The target is a DUF4258 domain-containing protein from Cupriavidus.

Target sequence: MKIVISPAIAKKLVAKHGGIRDVEIRQAFANRVGQILVDDREEHASDPPTHWFCAKTDTGRMLKIVYVRRDDTIFLKTAYEPALPTVAFYRRMCLAGRS

Starting binder: MPAIRSVLEYGVTRDGDTVTEHYRVEDEDGNVYYVRLRVRYDGDIARPSLIADPENGRSPFRSWFDFYDAFLAAQ

All structures and binding effects described here are computed predictions, and none has been measured.

What does P48A do in the binder's fourth strand?

Prediction: Predicted affinity is higher, and this variant becomes the baseline. Proline rests against target Leu37, whereas alanine meets target Phe89, as binder Leu37 now does too. Removing proline's rigid ring may help the strand settle against this hydrophobic surface.

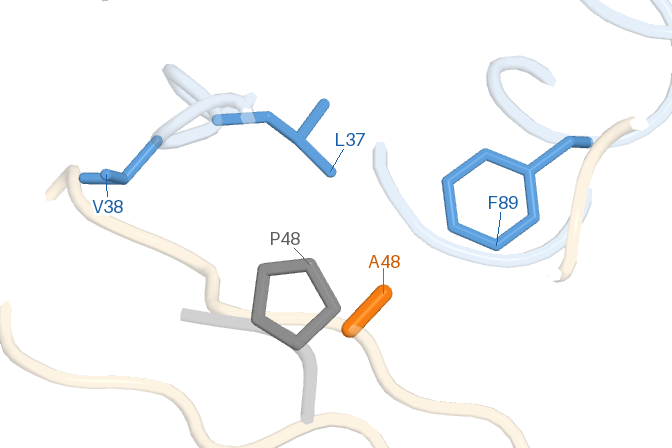
P48A beside target Leu37, Val38 and Phe89, with the old side chain gray, the new one orange and target residues blue. In every panel, a dashed line is a polar contact in that particular model; the discussion ignores those that don't recur across predictions.

What happens when L72V shortens a side chain on the binder's helix?

Prediction: The modelled interaction gets weaker, so leucine stays. It covers target Leu84, Pro85 and Ala88, while valine reaches only Pro85. The binder shifts and its Glu9 loses a salt bridge to target Arg92, so the cost may extend beyond local packing.

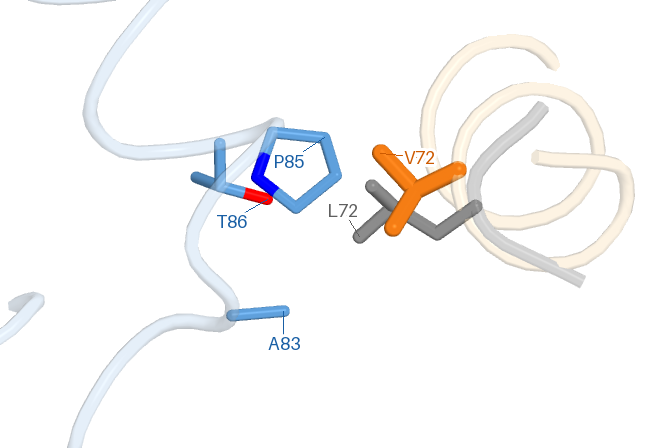
L72V near target Ala83, Pro85 and Thr86, with the old binder overlaid on the new pose.

How does the fourth strand respond to A46R?

Prediction: There is a large predicted loss. Binder Ala46 forms backbone hydrogen bonds with target Ile36 and Val38 and nestles against target Gln35 and Leu37. With arginine, the binder cannot be placed reliably. A long, charged side chain may not fit where the strands pair.

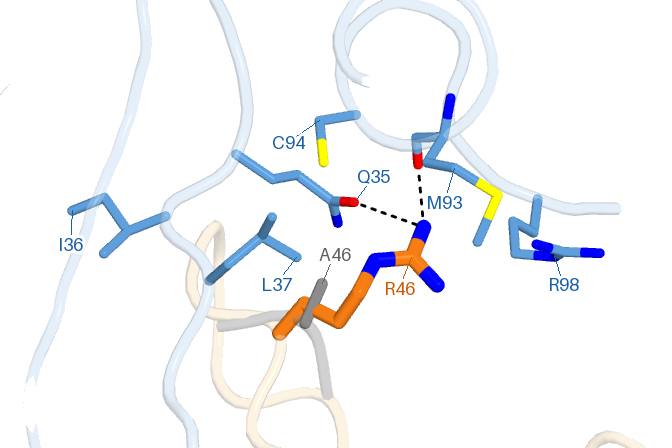
A46R among target Gln35, Ile36, Leu37 and Met93.

What about F65H, on the helix?

Prediction: It is predicted to be deleterious. Phenylalanine lies against target Ala83 and Pro85, but histidine only grazes target Lys64 in a shifted complex. The more polar ring is probably a poorer partner for that nonpolar patch.

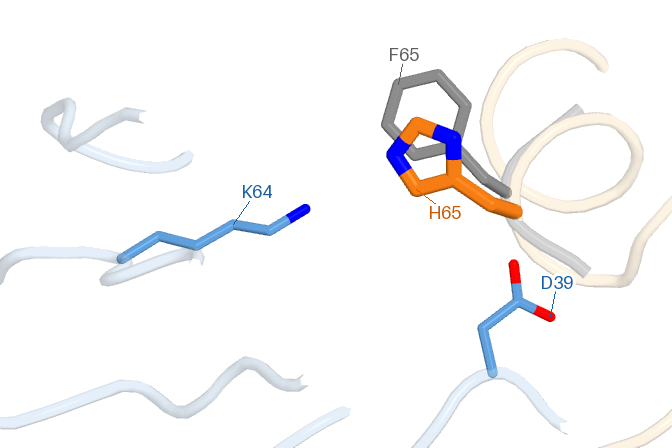
F65H near target Asp39 and Lys64, with the old binder overlaid on the new pose.

How does S49T/L72V/A74M fare, changing the fourth strand and helix together?

Prediction: Predicted affinity is lower. The binder moves, its Thr49 gains a hydrogen bond to the backbone of target Asp40, and its Val72 meets target Thr86 in place of leucine's broader patch. Binder position 74 makes no lasting contact either way. Reduced helix packing may contribute, as with L72V alone.

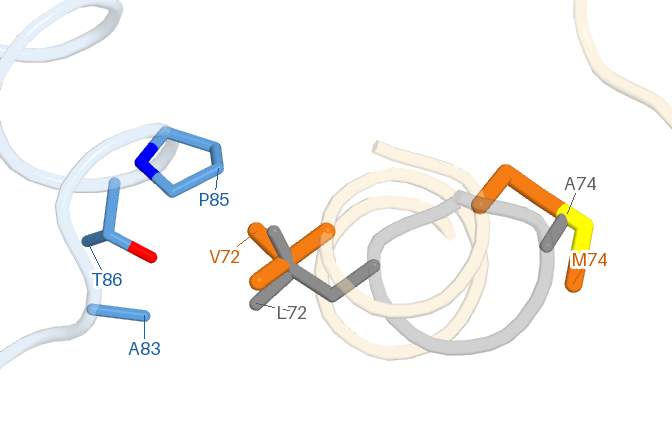
L72V/A74M with target Ala83, Pro85 and Thr86, the old binder overlaid on the new pose.

What follows from E21L/I45L/L72V, in the second strand, fourth strand and helix?

Prediction: The combination is predicted to be neutral, and the baseline stands. Binder Leu21 keeps contact with target Met93 but gives up glutamate's salt bridge to Arg92. Binder Leu45 reaches target Val38 as well as Ile36, while binder Val72 only brushes the target in the altered pose. Gains and losses may cancel.

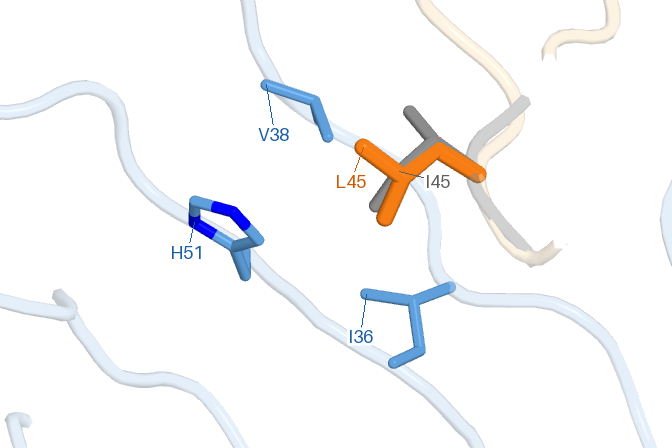
I45L beside target Ile36, Val38 and His51.

Where does E9H/Y41F/S63Q lead, in the first strand, third strand and a loop?

Prediction: The modelled interaction gets much weaker. Binder His9 loses the salt bridge to target Arg92, and binder Phe41 lacks the hydroxyl that bonded to the backbone of target Met93. The pose changes, and binder Gln63 settles against target Arg41. The missing polar links are plausible causes, though neither is tested alone.

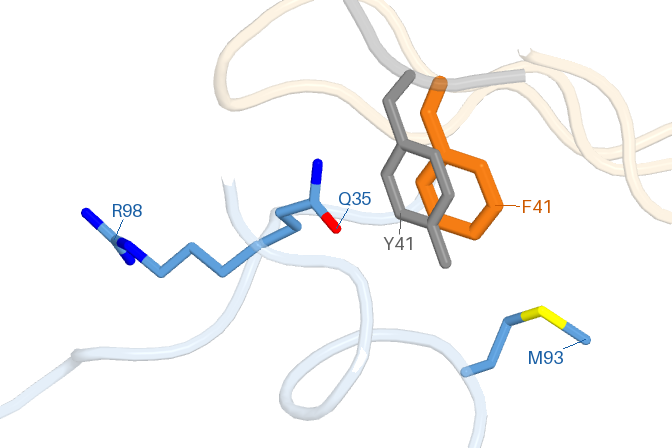
Y41F beside target Gln35, Met93 and Arg98.

What does Y10Q/I45L/L72V do across the first strand, fourth strand and helix?

Prediction: It brings a predicted gain, and all three mutations join the baseline. Binder Leu45 adds target Val38 to its contact with Ile36, and binder Val72 holds on to target Leu84 and Pro85. Binder position 10 has no persistent contact before or after. Better packing along the target strand may help, but no single mutation can take the credit.

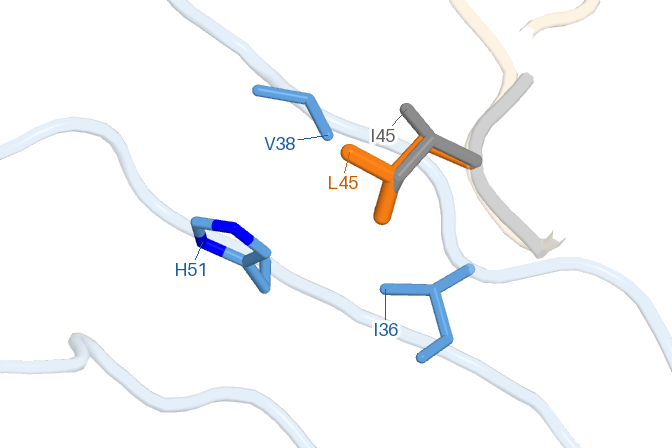
I45L with target Ile36, Val38 and His51.

How do the third and fourth strands take V39M/Y41N/A48Y?

Prediction: Predicted affinity is much lower. Binder Tyr48 spreads over target Leu37, Val38, Asp39 and Met93 and bonds to Trp52, where alanine made only light contact. Binder Asn41 trades tyrosine's hydrogen bond to target Met93 for bonds to Gln35 and Gly97, and binder Met39 leaves target Phe89 for Ala96. The added bulk may displace the binder, but the contacts alone do not explain the loss.

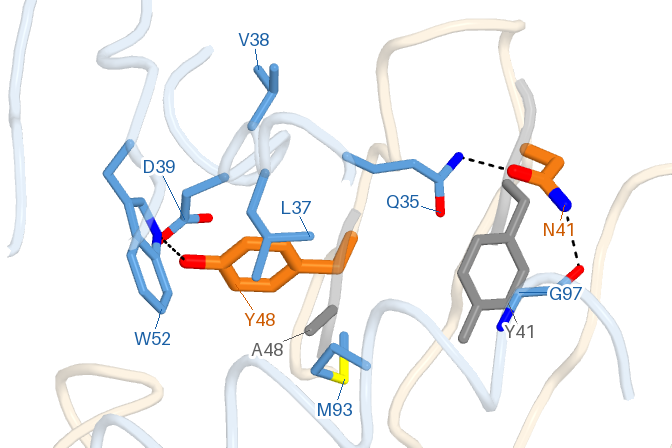
A48Y/Y41N among target Gln35, Leu37, Trp52, Met93 and Gly97.

What is the effect of E9D/Y23L/D44F, in the first two strands and a loop?

Prediction: The variant is predicted to be deleterious. Binder Phe44 keeps the backbone bond to target Ile36 but cannot replace aspartate's salt bridge to Arg32. As the binder shifts, its positions 9 and 23 lose touch with target Arg92. Losing charge pairs at both arginines is a likely cost.

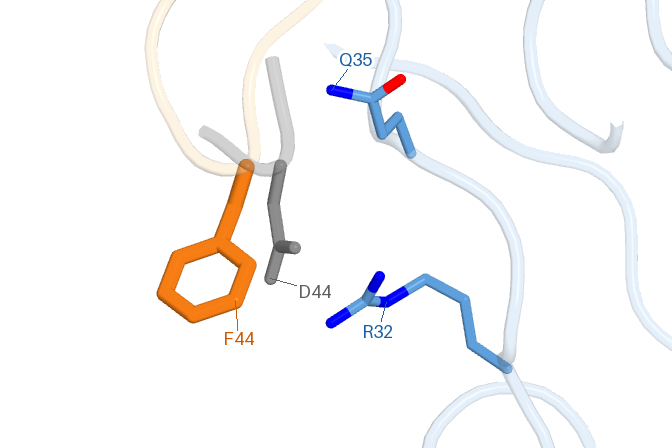
D44F beside target Arg32 and Gln35.

And E21W/L37R/R47K, spread over three strands?

Prediction: The result is a large predicted loss. Binder Trp21 and Lys47 still touch target Met93 and Asp40, respectively, but the salt bridges from both positions disappear. Binder Arg37 brings a charge against target Phe89 and Met93, a hydrophobic surface that probably suits leucine better.

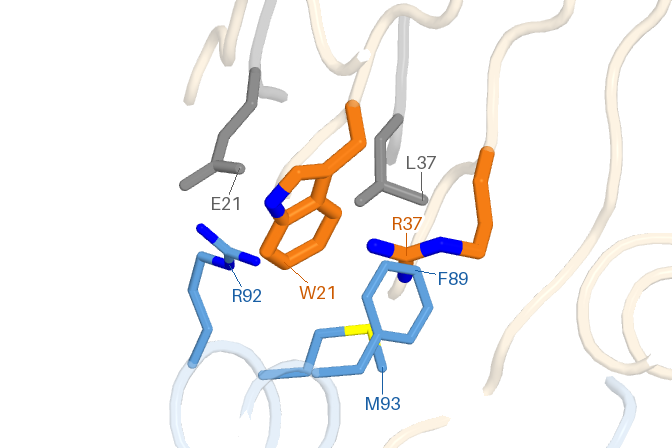
E21W/L37R near target Phe89, Arg92 and Met93.

What does D44Y do alone, in the loop before the fourth strand?

Prediction: The modelled interaction gets much weaker. Tyrosine keeps the backbone bond to target Ile36, leans on that residue and bonds to target Arg69, but the salt bridge to target Arg32 goes and the binder moves. Together with the variant containing D44F, this suggests that a small acid suits the site better than an aromatic ring.

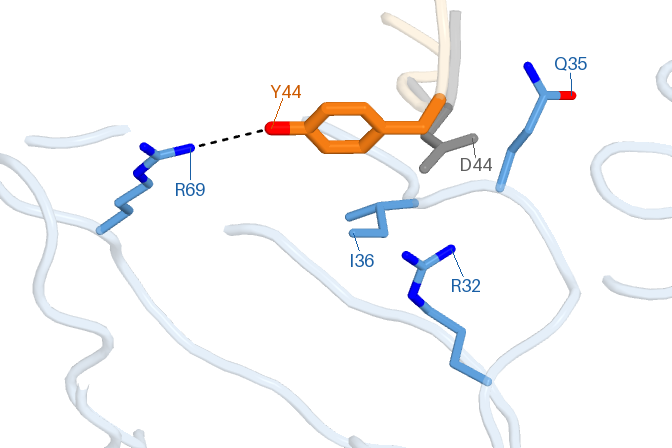
D44Y among target Arg32, Gln35, Ile36 and Arg69.

How does L45M/A46E/V72L play out in the fourth strand and helix?

Prediction: It is predicted to be strongly deleterious. In the baseline, binder Leu45 and Ala46 hold target Ile36 and Val38, and binder Val72 meets target Leu84 and Pro85. The variant yields no dependable complex to compare. The resemblance to A46R points to position 46, although A46E is not isolated here.

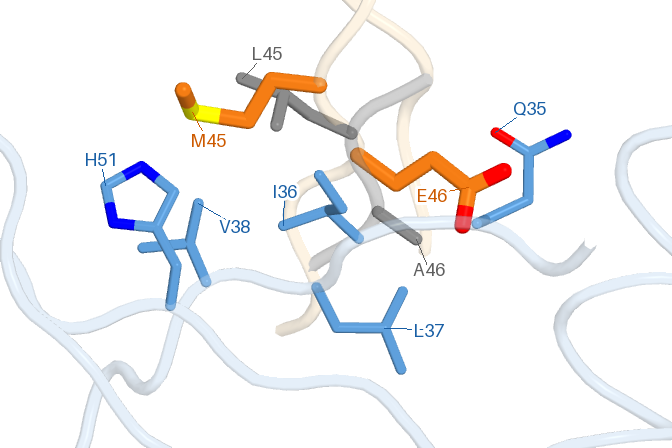
A46E/L45M near target Gln35, Ile36, Leu37 and Val38.

What if Q10Y/L45I/F65H restores two starting residues and alters the helix?

Prediction: Predicted affinity is far lower. Binder Ile45 still meets target Ile36 and Val38, and binder Tyr10 stays off the interface. Binder Phe65 had rested on target Trp52, whereas histidine only skims target Asp39 in a changed pose. This agrees with the earlier F65H result, though the reversions may add to the cost.

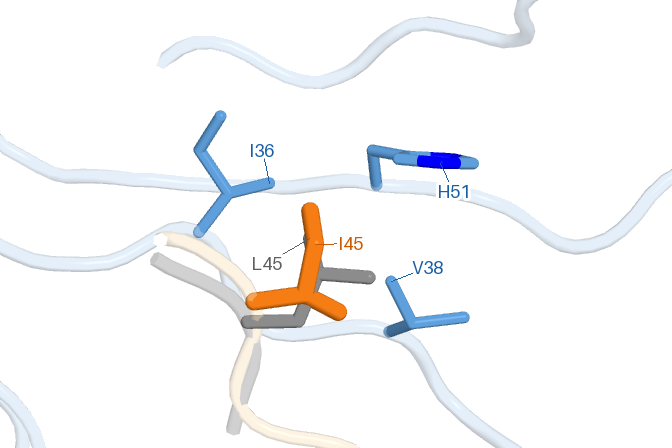
L45I beside target Ile36, Val38 and His51.

What comes of A48S/F65M/Y68M, in the fourth strand and helix?

Prediction: A large predicted loss follows. Binder Ser48 gains backbone bonds to target Val38 and Asp40, but binder Met65 leaves target Trp52, and binder Met68 exchanges target Ala88 for Thr86 while keeping Phe89. Extra strand pairing apparently cannot offset removing both aromatic rings.

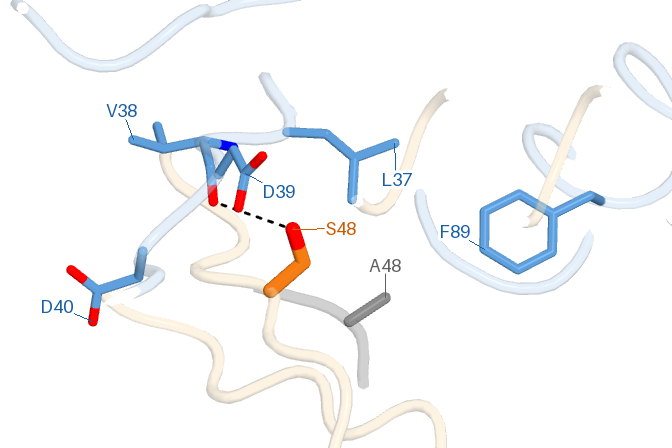
A48S near target Leu37, Val38, Asp40 and Phe89.

How does the second strand respond to E21N?

Prediction: The modelled interaction gets weaker. Asparagine still touches target Met93, but the salt bridge to target Arg92 is gone and the binder shifts. Since leucine is tolerated here in combination, the trouble may be that asparagine offers neither a charge nor much nonpolar surface.

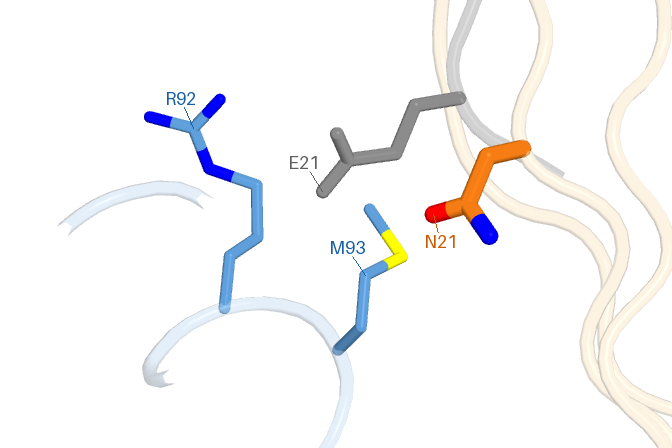
E21N beside target Arg92 and Met93.

What does S49T do by itself in the fourth strand?

Prediction: Predicted affinity is lower. Neither serine nor threonine makes a lasting contact with the target here, so the contacts leave this result unexplained.

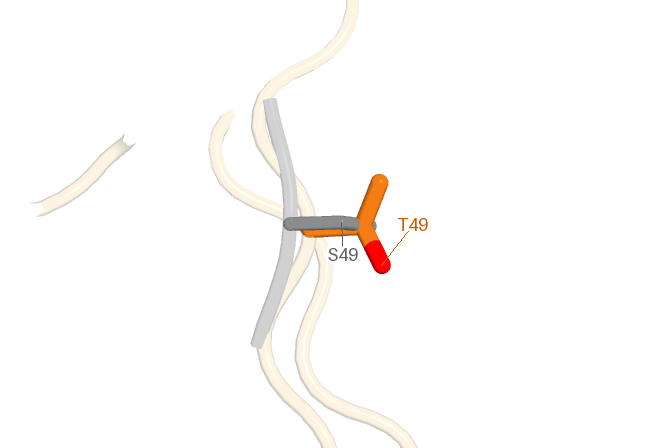
S49T, with no target residue close enough to draw.

What happens with E9D/E21L/W64M, in the first two strands and the helix?

Prediction: The set is predicted to be beneficial and enters the baseline. Binder Asp9 keeps the salt bridge to target Arg92, while binder Leu21 gives up its own and lies against target Arg92 and Met93. Binder Met64 meets target Asp39 instead of Trp52 and Phe89. The binder repositions, bringing its Arg14, Val19 and Tyr41 to target Ala96. One acid may be enough for that arginine, though the mutations' separate effects are unknown.

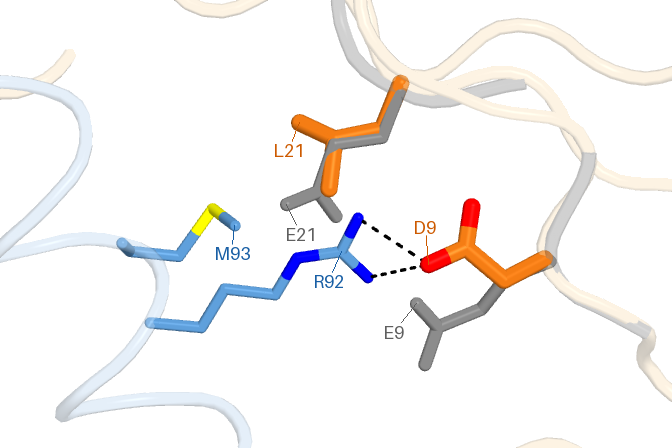
E21L/E9D near target Arg92 and Met93, with the old binder overlaid on the new pose.

How does I4V/V19T/P54S fare, in two loops and the second strand?

Prediction: There is a large predicted loss. Binder Val19 sits against target Ala96, a contact threonine does not keep, and binder Tyr68 loses its hydrogen bond to target Trp52. Binder positions 4 and 54 stay off the interface. Added polarity at position 19 may be responsible, but effects of the loop mutations on the fold cannot be excluded.

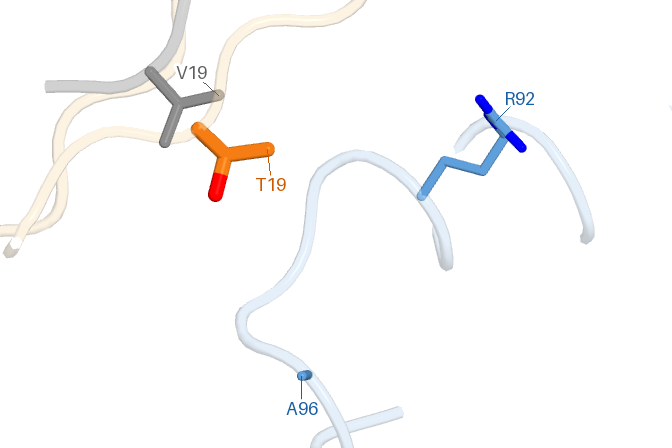
V19T near target Arg92 and Ala96.

The best design carries E9D/Y10Q/E21L/I45L/P48A/W64M/L72V, and its predicted affinity is much higher than that of the start, with a confidently modelled interface.

Final binder: MPAIRSVLDQGVTRDGDTVTLHYRVEDEDGNVYYVRLRVRYDGDLARASLIADPENGRSPFRSMFDFYDAFVAAQ

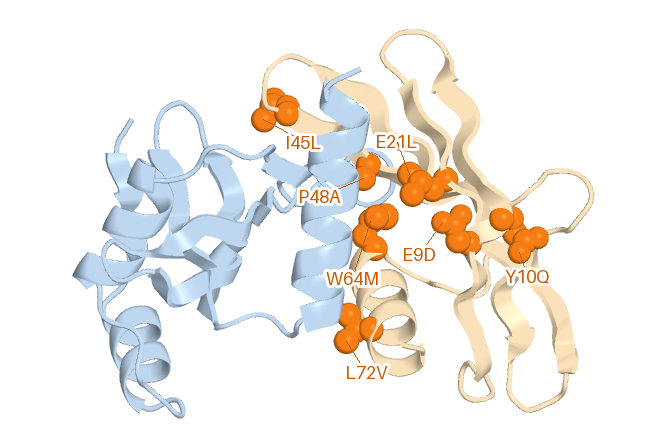
The whole final complex, with the target pale blue, the binder pale orange and side chains that differ from the start as orange spheres.

What, then, does this target want from a binder? The predictions favor a strand that pairs with the backbone of target Ile36, Val38 and Asp40 through binder positions 44, 46 and 48. They favor aspartate at 44 for target Arg32, alanine at 46 and 48, and a branched hydrophobic residue such as leucine at 45.

Along the target helix, they favor nonpolar side chains at binder positions 19, 21 and 37, covering target Ala96, Met93 and Phe89. An acid at binder position 9 pairs with target Arg92, and binder Tyr41 bonds to the backbone of target Met93. On the binder's helix, Tyr68 and Phe71 cover target Phe89, with the tyrosine also bonding to target Trp52. Phenylalanine is preferred at binder position 65, although its contacts vary.

The predictions argue against large or charged residues at binder position 46, aromatic rings at 44, histidine at 65, asparagine at 21 and threonine at 49. Less directly, they discourage a charge at 37, a polar residue at 19 and replacing either interface tyrosine. Extra backbone bonds appear in many weaker variants too, so the predictions favor strand pairing that also preserves the hydrophobic packing and charge pairs around it.